# Substitutions in a minibinder against an ImmA/IrrE peptidase

The target is an ImmA/IrrE family metallo-endopeptidase from Liquorilactobacillus.

Target sequence: MDIEGDVKELINEFNTANPYRLIKYLDIGLIETMLPAKTWGMTVSSFGATTIMVNSFLNMNQQRFTLAHELGHAIEHPGVSTSFLRNYSKGVQIPKIEAEANYFAFDLLLYGLNEYGGCFNKYDIVRGLSLSDSMARFIK

Starting binder: MLKVRLEMSPRNFKAFLEELGKESGNPEIEKIVAAIRRIPRLSRREMERYAREVFRIYLAAEERRQ

Predicted structure:
Amino acid sequence: MDIEGDVKELINEFNTANPYRLIKYLDIGLIETMLPAKTWGMTVSSFGATTIMVNSFLNMNQQRFTLAHELGHAIEHPGVSTSFLRNYSKGVQIPKIEAEANYFAFDLLLYGLNEYGGCFNKYDIVRGLSLSDSMARFIK
Amino acid sequence: MLKVRLEMSPRNFKAFLEELGKESGNPEIEKIVAAIRRIPRLSRREMERYAREVFRIYLAAEERRQ
């Protein structure tokens, strides 16, 4: 699995890093609606059709990250239905597939920023996206 | 009133509901999925109406589990 390479290929094919536009170009269904408060988004896959749900309670930056995260599931975990929870309140390790979707999301959302050098603090990035500080671990 | 915004084809909508009905195991959702299966062409207005009903049932079920 080469997440960085997959992100590069996707951006090059469609000439955009915007997750909303990529979802449209890939013919992925998009639903914005109220979900339980801990559920930020979901990817539902069936018979070669993929639909992304995003919680309408999220602010614009959280929705953007959530779309990038769910797109990561659509690209890296085809045929798997998943949920993106706000945090892992059970004290268990983050499942590998969720970590991979987080790496995908940051690779996508920060793509152009990497080209101008790494002058931004990881914690400033996650706070600017209205994410918890623990999410900084997924920024390389 | 529950607001639902959709950007998807009727084919993707039907596939989405089939999977949601299967995963939920909820007989009320499964009845809606069965009804939709019999509609050869869904309009956007119909998709939004069915989606609101399904999500209302889904959210009510999630509240009972808490």
């Amino acid at each position: 699995m080469d997440i960085e390479g997959d992100v590069k290929e996707l951006i090059n094919e469609f000439n955009t890093a915007n997750p909303y536009r990529l979802i449209k170009y890939l013919d992925i269904g998009l639903i914005e609606t109220m979900l339980p408060a801990k559920t930020w988004g979901m990817t539902v896959s069936s018979f070669g059709a993929t639909t992304i749900m995003v919680n309408s309670f999220l602010n614009m930056n959280q929705q953007r990250f959530t779309l990038a995260h769910e797109l990561g599931h659509a690209i890296e975990h085809p045929g798997v239905s998943t949920s993106f929870l706000r945090n892992y309140s059970k004290g268990v390790q983050i499942p590998k597939i969720e970590a991979e979707a987080n790496y995908f999301a940051f690779d996508l959302l920060l793509y152009g920023l990497n080209e101008y050098g790494g002058c931004f603090n990881k914690y400033d990035i996650v706070r600017g996206l209205s994410l918890s500080d623990s999410m900084a671990r997924f920024i390389k | 009133m529950l607001k639902v915004r959709l950007e998807m084809s009727p084919r993707n909508f039907k596939a989405f509901l089939e999977e949601l009905g299967k995963e939920s195991g909820n007989p009320e959702i499964e009845k809606i999925v069965a009804a939709i299966r019999r509609i050869p062409r869904l309009s956007r207005r119909e998709m939004e109406r069915y989606a609101r009903e399904v999500f209302r049932i889904y959210l009510a079920a999630e509240e009972r589990r808490q």

Nothing here is measured in a lab: every structure and every outcome comes from computation.

## Step 1

Changing the binder's R to K at position 5, E to N at position 7 and N to I at position 12 is predicted to benefit binding. In the binder's strand, positions 5 and 7 keep their backbone hydrogen bonds to target E32 and L30, and K5 adds packing against E32. N7 gives up the glutamate's contacts with target Y20 and its salt bridge to K24. In the first helix, I12 trades a hydrogen bond to the target's D27 backbone for nonpolar contact with A49. No substitution can be credited alone, and all three carry forward.

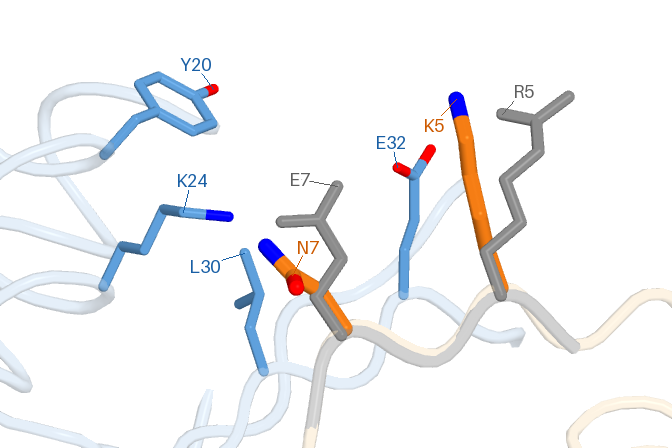
Positions 5 (R to K) and 7 (E to N) beside target Y20, K24, L30 and E32, with old side chains gray, new ones orange and target residues blue. Dashes in these pictures mark polar contacts in a single prediction; the text follows the consensus of the predictions, so the two can differ.

## Step 2

I to D at position 12, F to V at position 16 and Y to V at position 58 give far weaker predicted binding than the best design so far. The variant has no reliable placement on the target. Binder F16 normally rests on target I31, V44, T51 and M53, a patch that valine is probably too small to cover. A charge beside target A49 may add to the cost.

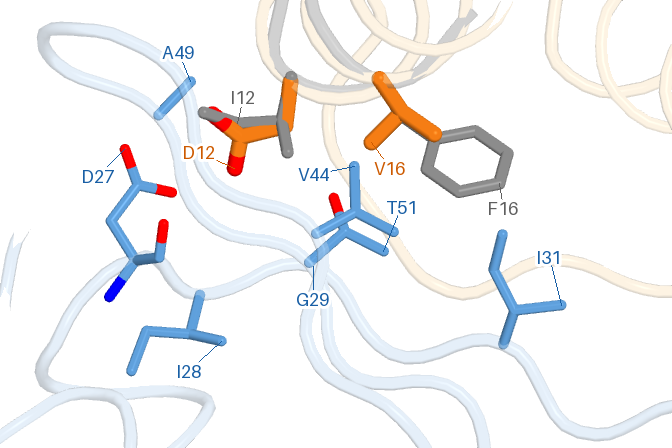
Positions 12 (I to D) and 16 (F to V), overlaid on the earlier pose near target I31, V44, A49 and T51.

## Step 3

Introduced together, I to V at position 12 and R to V at position 65 conserve the predicted affinity. Binder V12 only grazes target D27, G29, T50 and T51, while position 65 has no lasting contact either way. A smaller branched side chain seems adequate at 12, but the pair is not kept.

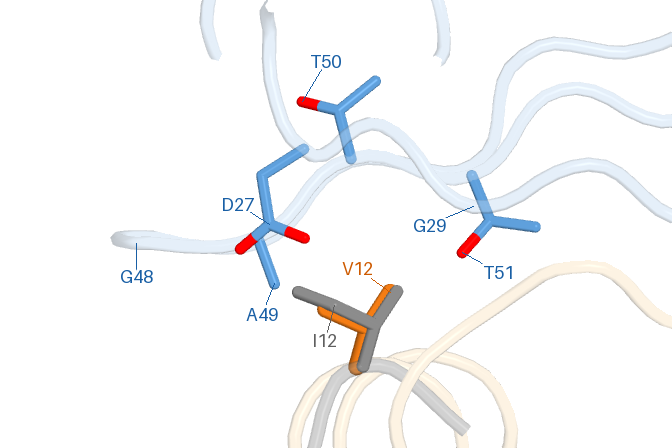
I to V at position 12, near target D27, G29, A49, T50 and T51.

## Step 4

Bearing V to A at position 4 and Y to I at position 58, the binder is expected to bind much less strongly. No dependable pose emerges. Alanine may be too short to replace binder V4 against target T33. Y58 has no steady target contact to lose, so any effect there could arise within the binder's third helix.

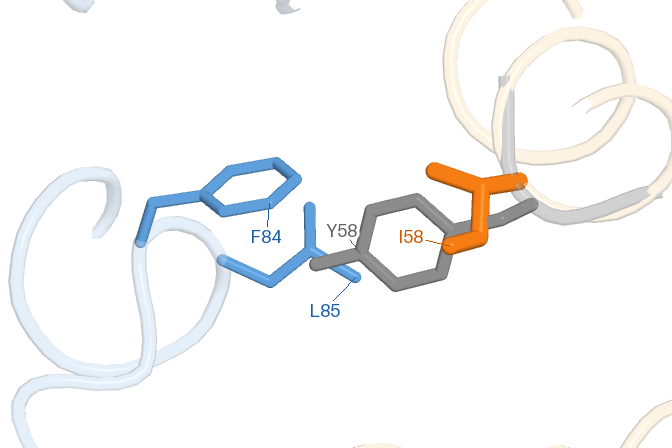
Y to I at position 58, overlaid on the earlier pose near target F84 and L85.

## Step 5

I to A at position 12 with S to T at position 24 probably makes binding looser. Binder A12 no longer reaches target A49, and neighboring R11 loses its salt bridge to target D27. Position 24 stays out of contact. New contacts from binder E23 to target S81 and from binder L59 to target M34 do not compensate, suggesting that position 12 needs some bulk.

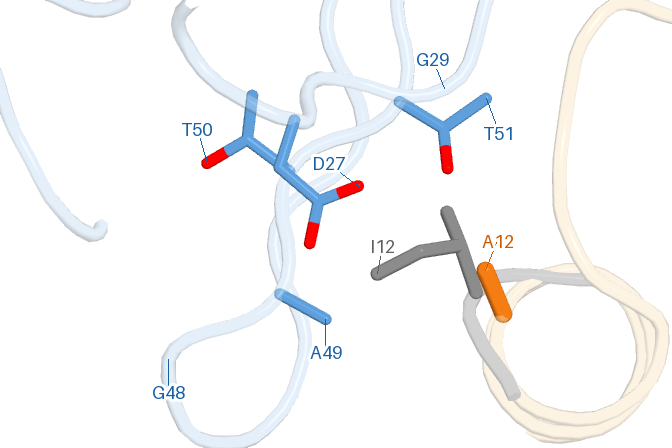
I to A at position 12, near target D27, G29, A49 and T51.

## Step 6

With F to Y at position 16 and E to K at position 23, the modelled grip is far worse. The binder finds no convincing pose. Tyrosine brings a hydroxyl to the largely nonpolar patch around target I31 and M53, where it may lack room or a partner. Binder E23 has no steady contact, although its charge reversal could also matter.

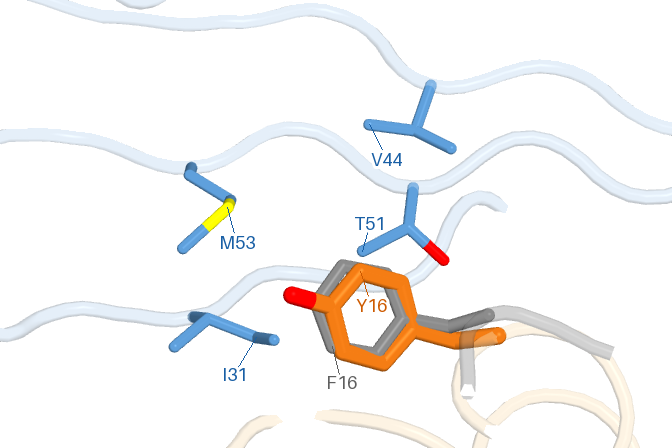
F to Y at position 16, with target I31, V44, T51 and M53.

## Step 7

E to Q at position 23 is likely to improve binding over the best design so far. Binder Q23, in the first helix, forms a hydrogen bond to target S81 that glutamate does not hold steadily, while binder I12 slips off target A49. The neutral amide can both donate and accept hydrogen bonds, and may cost less to bury than a charge. Q23 carries forward.

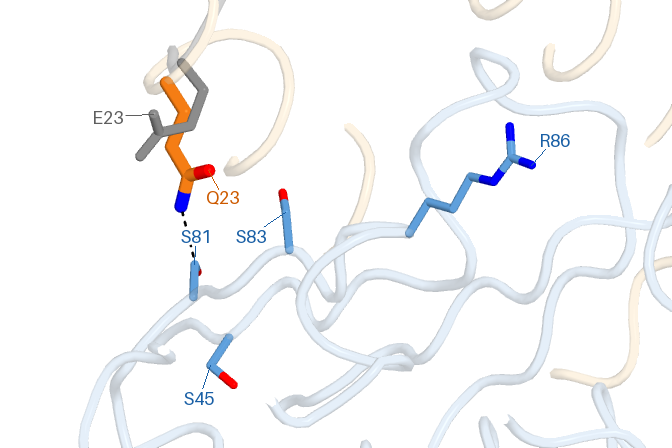
E to Q at position 23, near target S45, S81, S83 and R86.

## Step 8

A to Y at position 15 and E to N at position 19 make predicted binding far weaker. Binder Y15 lies against target A49, which alanine only brushes. The shorter N19 forms a hydrogen bond to target S46 but gives up packing on V44 and S46, and binder M8 leaves target T51. The new contacts may come at the price of a poorer fit for the first helix.

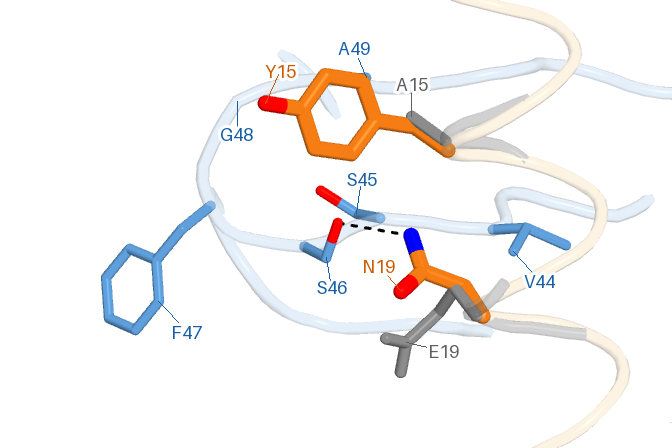
Positions 15 (A to Y) and 19 (E to N), beside target V44, S46 and A49.

## Step 9

L to I at position 2 leaves the computed affinity about the same. In the binder's opening loop, leucine leans on target M34, whereas isoleucine only skims T33 and M34. This contact appears to contribute little, and L2 stays.

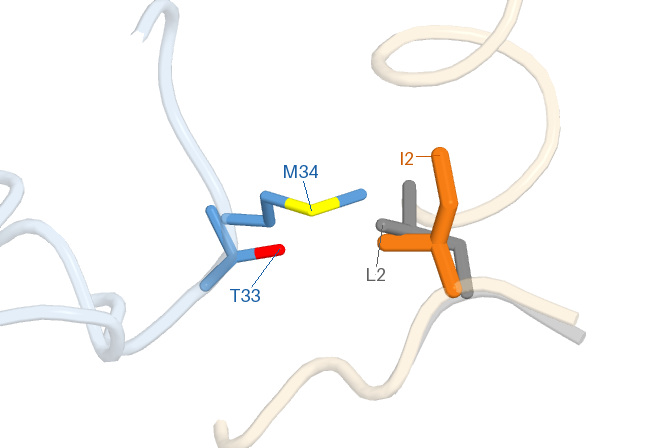
L to I at position 2, beside target T33 and M34.

## Step 10

Bearing F to H at position 16, the binder is predicted to bind far less strongly. It has no trustworthy pose, and here a single substitution is responsible. Histidine is smaller and more polar than phenylalanine. Together with the valine and tyrosine variants, this suggests that the patch around target I31 and V44 favors a large, wholly nonpolar ring.

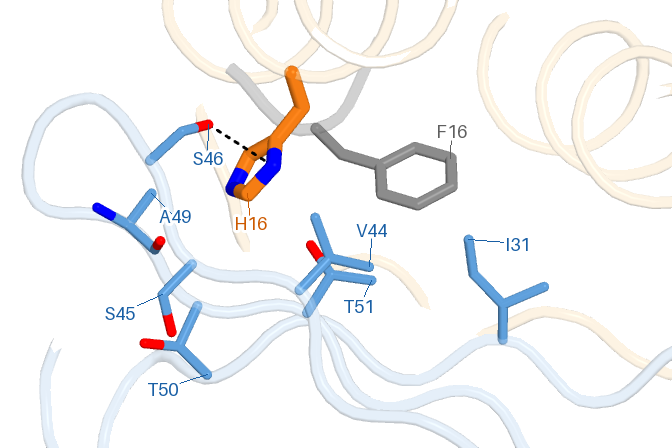
F to H at position 16, near target I31, V44 and T51.

## Step 11

K to Q at position 3, E to Q at position 19 and F to Y at position 55 probably loosen binding greatly. Binder Q3 keeps the backbone hydrogen bond to target T33. Q19 retains its packing and adds a hydrogen bond to the target's S45 backbone. Y55 bonds to the target's M34 backbone but leaves I31.

Binder I12 regains target A49, yet binder V4, M8 and L59 lose their packing on target T33, T51 and L35, respectively. The added hydrogen bonds apparently cannot offset the lost packing, though no one substitution can be blamed.

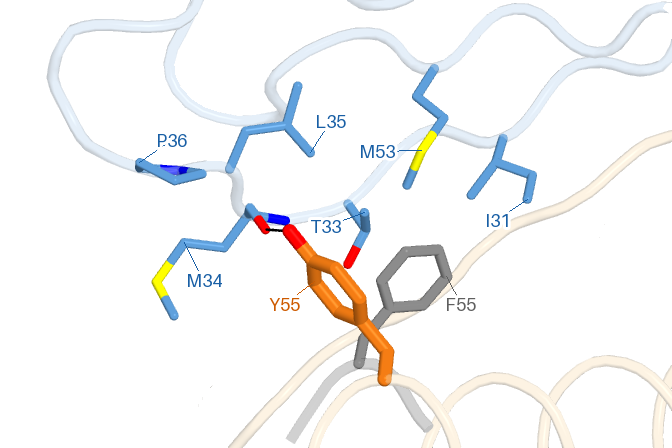
F to Y at position 55, with target I31, T33, M34 and M53.

## Step 12

With Y to M at position 58, the expected grip is about the same. The binder's tyrosine now just brushes target M42, and methionine makes no lasting contact, while binder I12 returns to target A49. So marginal a contact seems dispensable. The substitution is not kept.

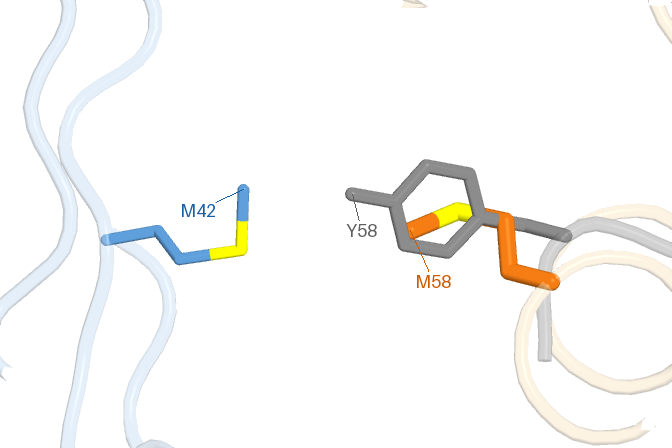
Y to M at position 58, near target M42.

## Step 13

K to R at position 3 is likely to be neutral for binding. Both residues hold target T33 through the binder's backbone, so swapping one positive side chain for another presumably changes little. K3 stays.

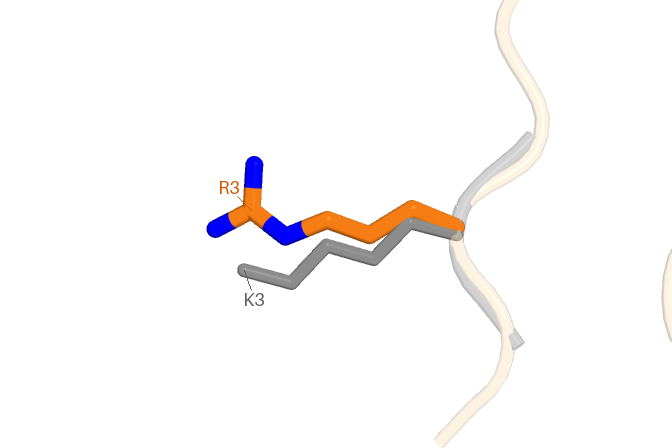
K to R at position 3, with no target residue close enough to draw.

## Step 14

F to L at position 55 and Y to F at position 58 give stronger predicted binding than the best design so far. Binder L55 makes only light contact with target I31, T33 and M53, where phenylalanine packs firmly, but F58 now settles against target M42. Binder I12, E19 and L20 gain packing on target A49, S45 and V44, respectively, while binder V4 and L59 lose target T33 and P36.

A smaller residue at 55 and the removal of the hydroxyl at 58 may let the helices seat more closely. Their contributions cannot be separated, and both carry forward.

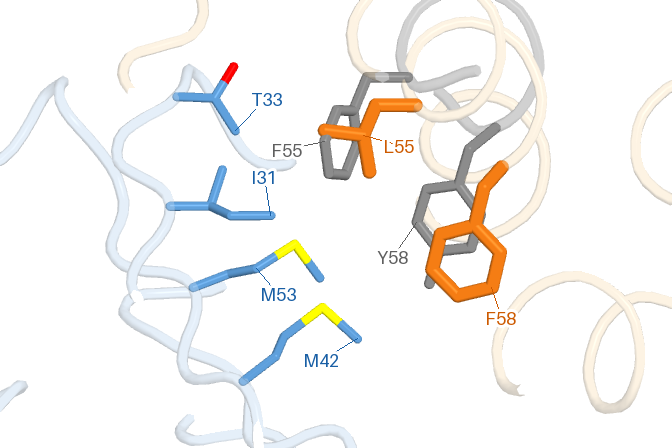
Positions 55 (F to L) and 58 (Y to F), with target I31, T33, M42 and M53.

## Step 15

M to R at position 8, E to W at position 19 and L to I at position 59 severely compromise the predicted affinity. No reliable complex results. Arginine brings a charge to where binder M8 fits against target G29, I31 and T51. Tryptophan may crowd target V44 to S46, and isoleucine may fit target L35 less well. Any of these could be responsible.

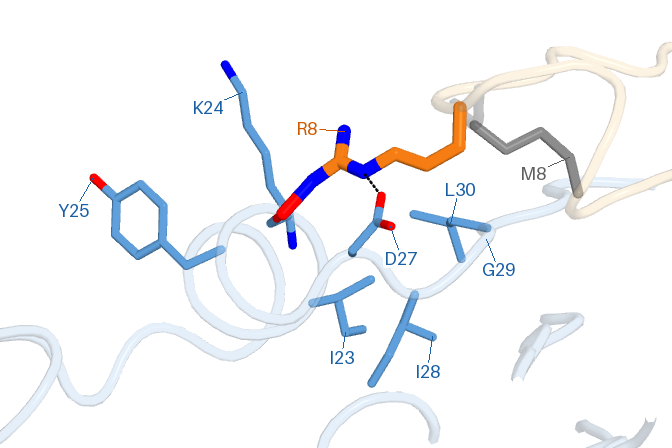
M to R at position 8, near target D27, I28, G29 and L30.

## Step 16

Bearing A to L at position 15, the binder is expected to bind with essentially unchanged strength. Binder L15 gains contact with target A49 as binder I12 loses it, so one contact seems simply to replace another. A15 stays.

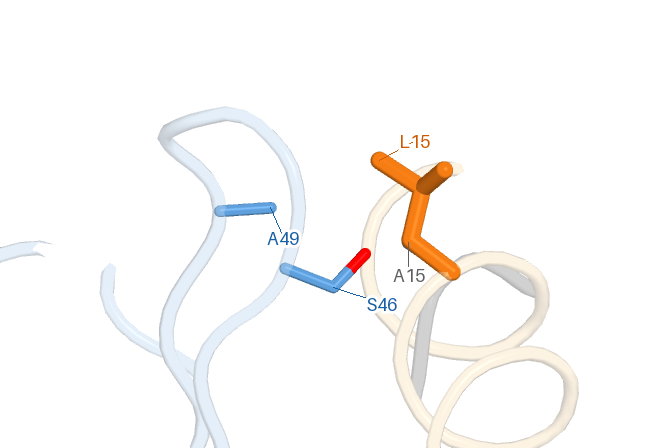
A to L at position 15, beside target S46 and A49.

## What the target favors

The best design overall comes from step 14 and is predicted to bind far better than the start, with a confidently modelled interface. It carries K5, N7, I12, Q23, L55 and F58.

Final binder: MLKVKLNMSPRIFKAFLEELGKQSGNPEIEKIVAAIRRIPRLSRREMERYAREVLRIFLAAEERRQ

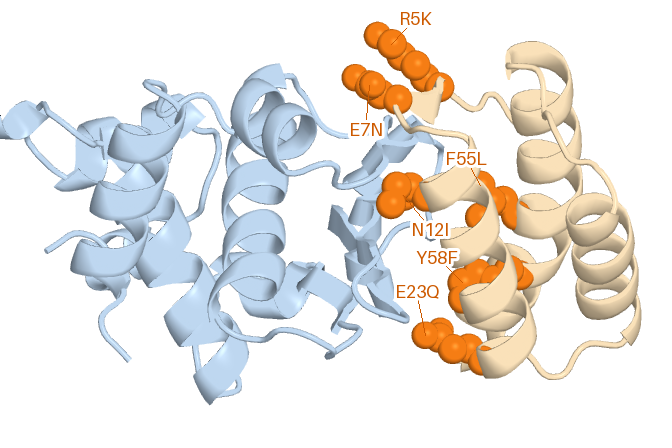
The final complex, with the target pale blue, the binder pale orange and side chains that differ from the start as orange spheres.

The predictions favor a short binder strand paired with the target. Positions 3, 5 and 7 form backbone hydrogen bonds to target T33, E32 and L30, and appear to allow some choice of side chain. Beside them, binder L6, M8, F16 and L20 cover the largely nonpolar surface of target I31, V44, T51 and M53. Phenylalanine at 16 is the clearest preference. Position 12 suits a branched nonpolar residue near target A49, and the third helix does best with L55 alongside F58 on target M42 and L59 on target L35.

Around this core, the predictions favor glutamine at 23 for target S81. The final model also has binder R11 paired with target D27, binder E19 along target V44 to S46, and binder E63 and Q66 reaching target P36, K38 and T39.

The predictions argue against smaller or more polar residues at 16. Alanine or aspartate at 12, arginine at 8, valine or isoleucine at 58 and any tested replacement of E19 also call for caution, although each appears only in combination. Above all, they disfavor gaining a hydrogen bond at the expense of packing across the interface.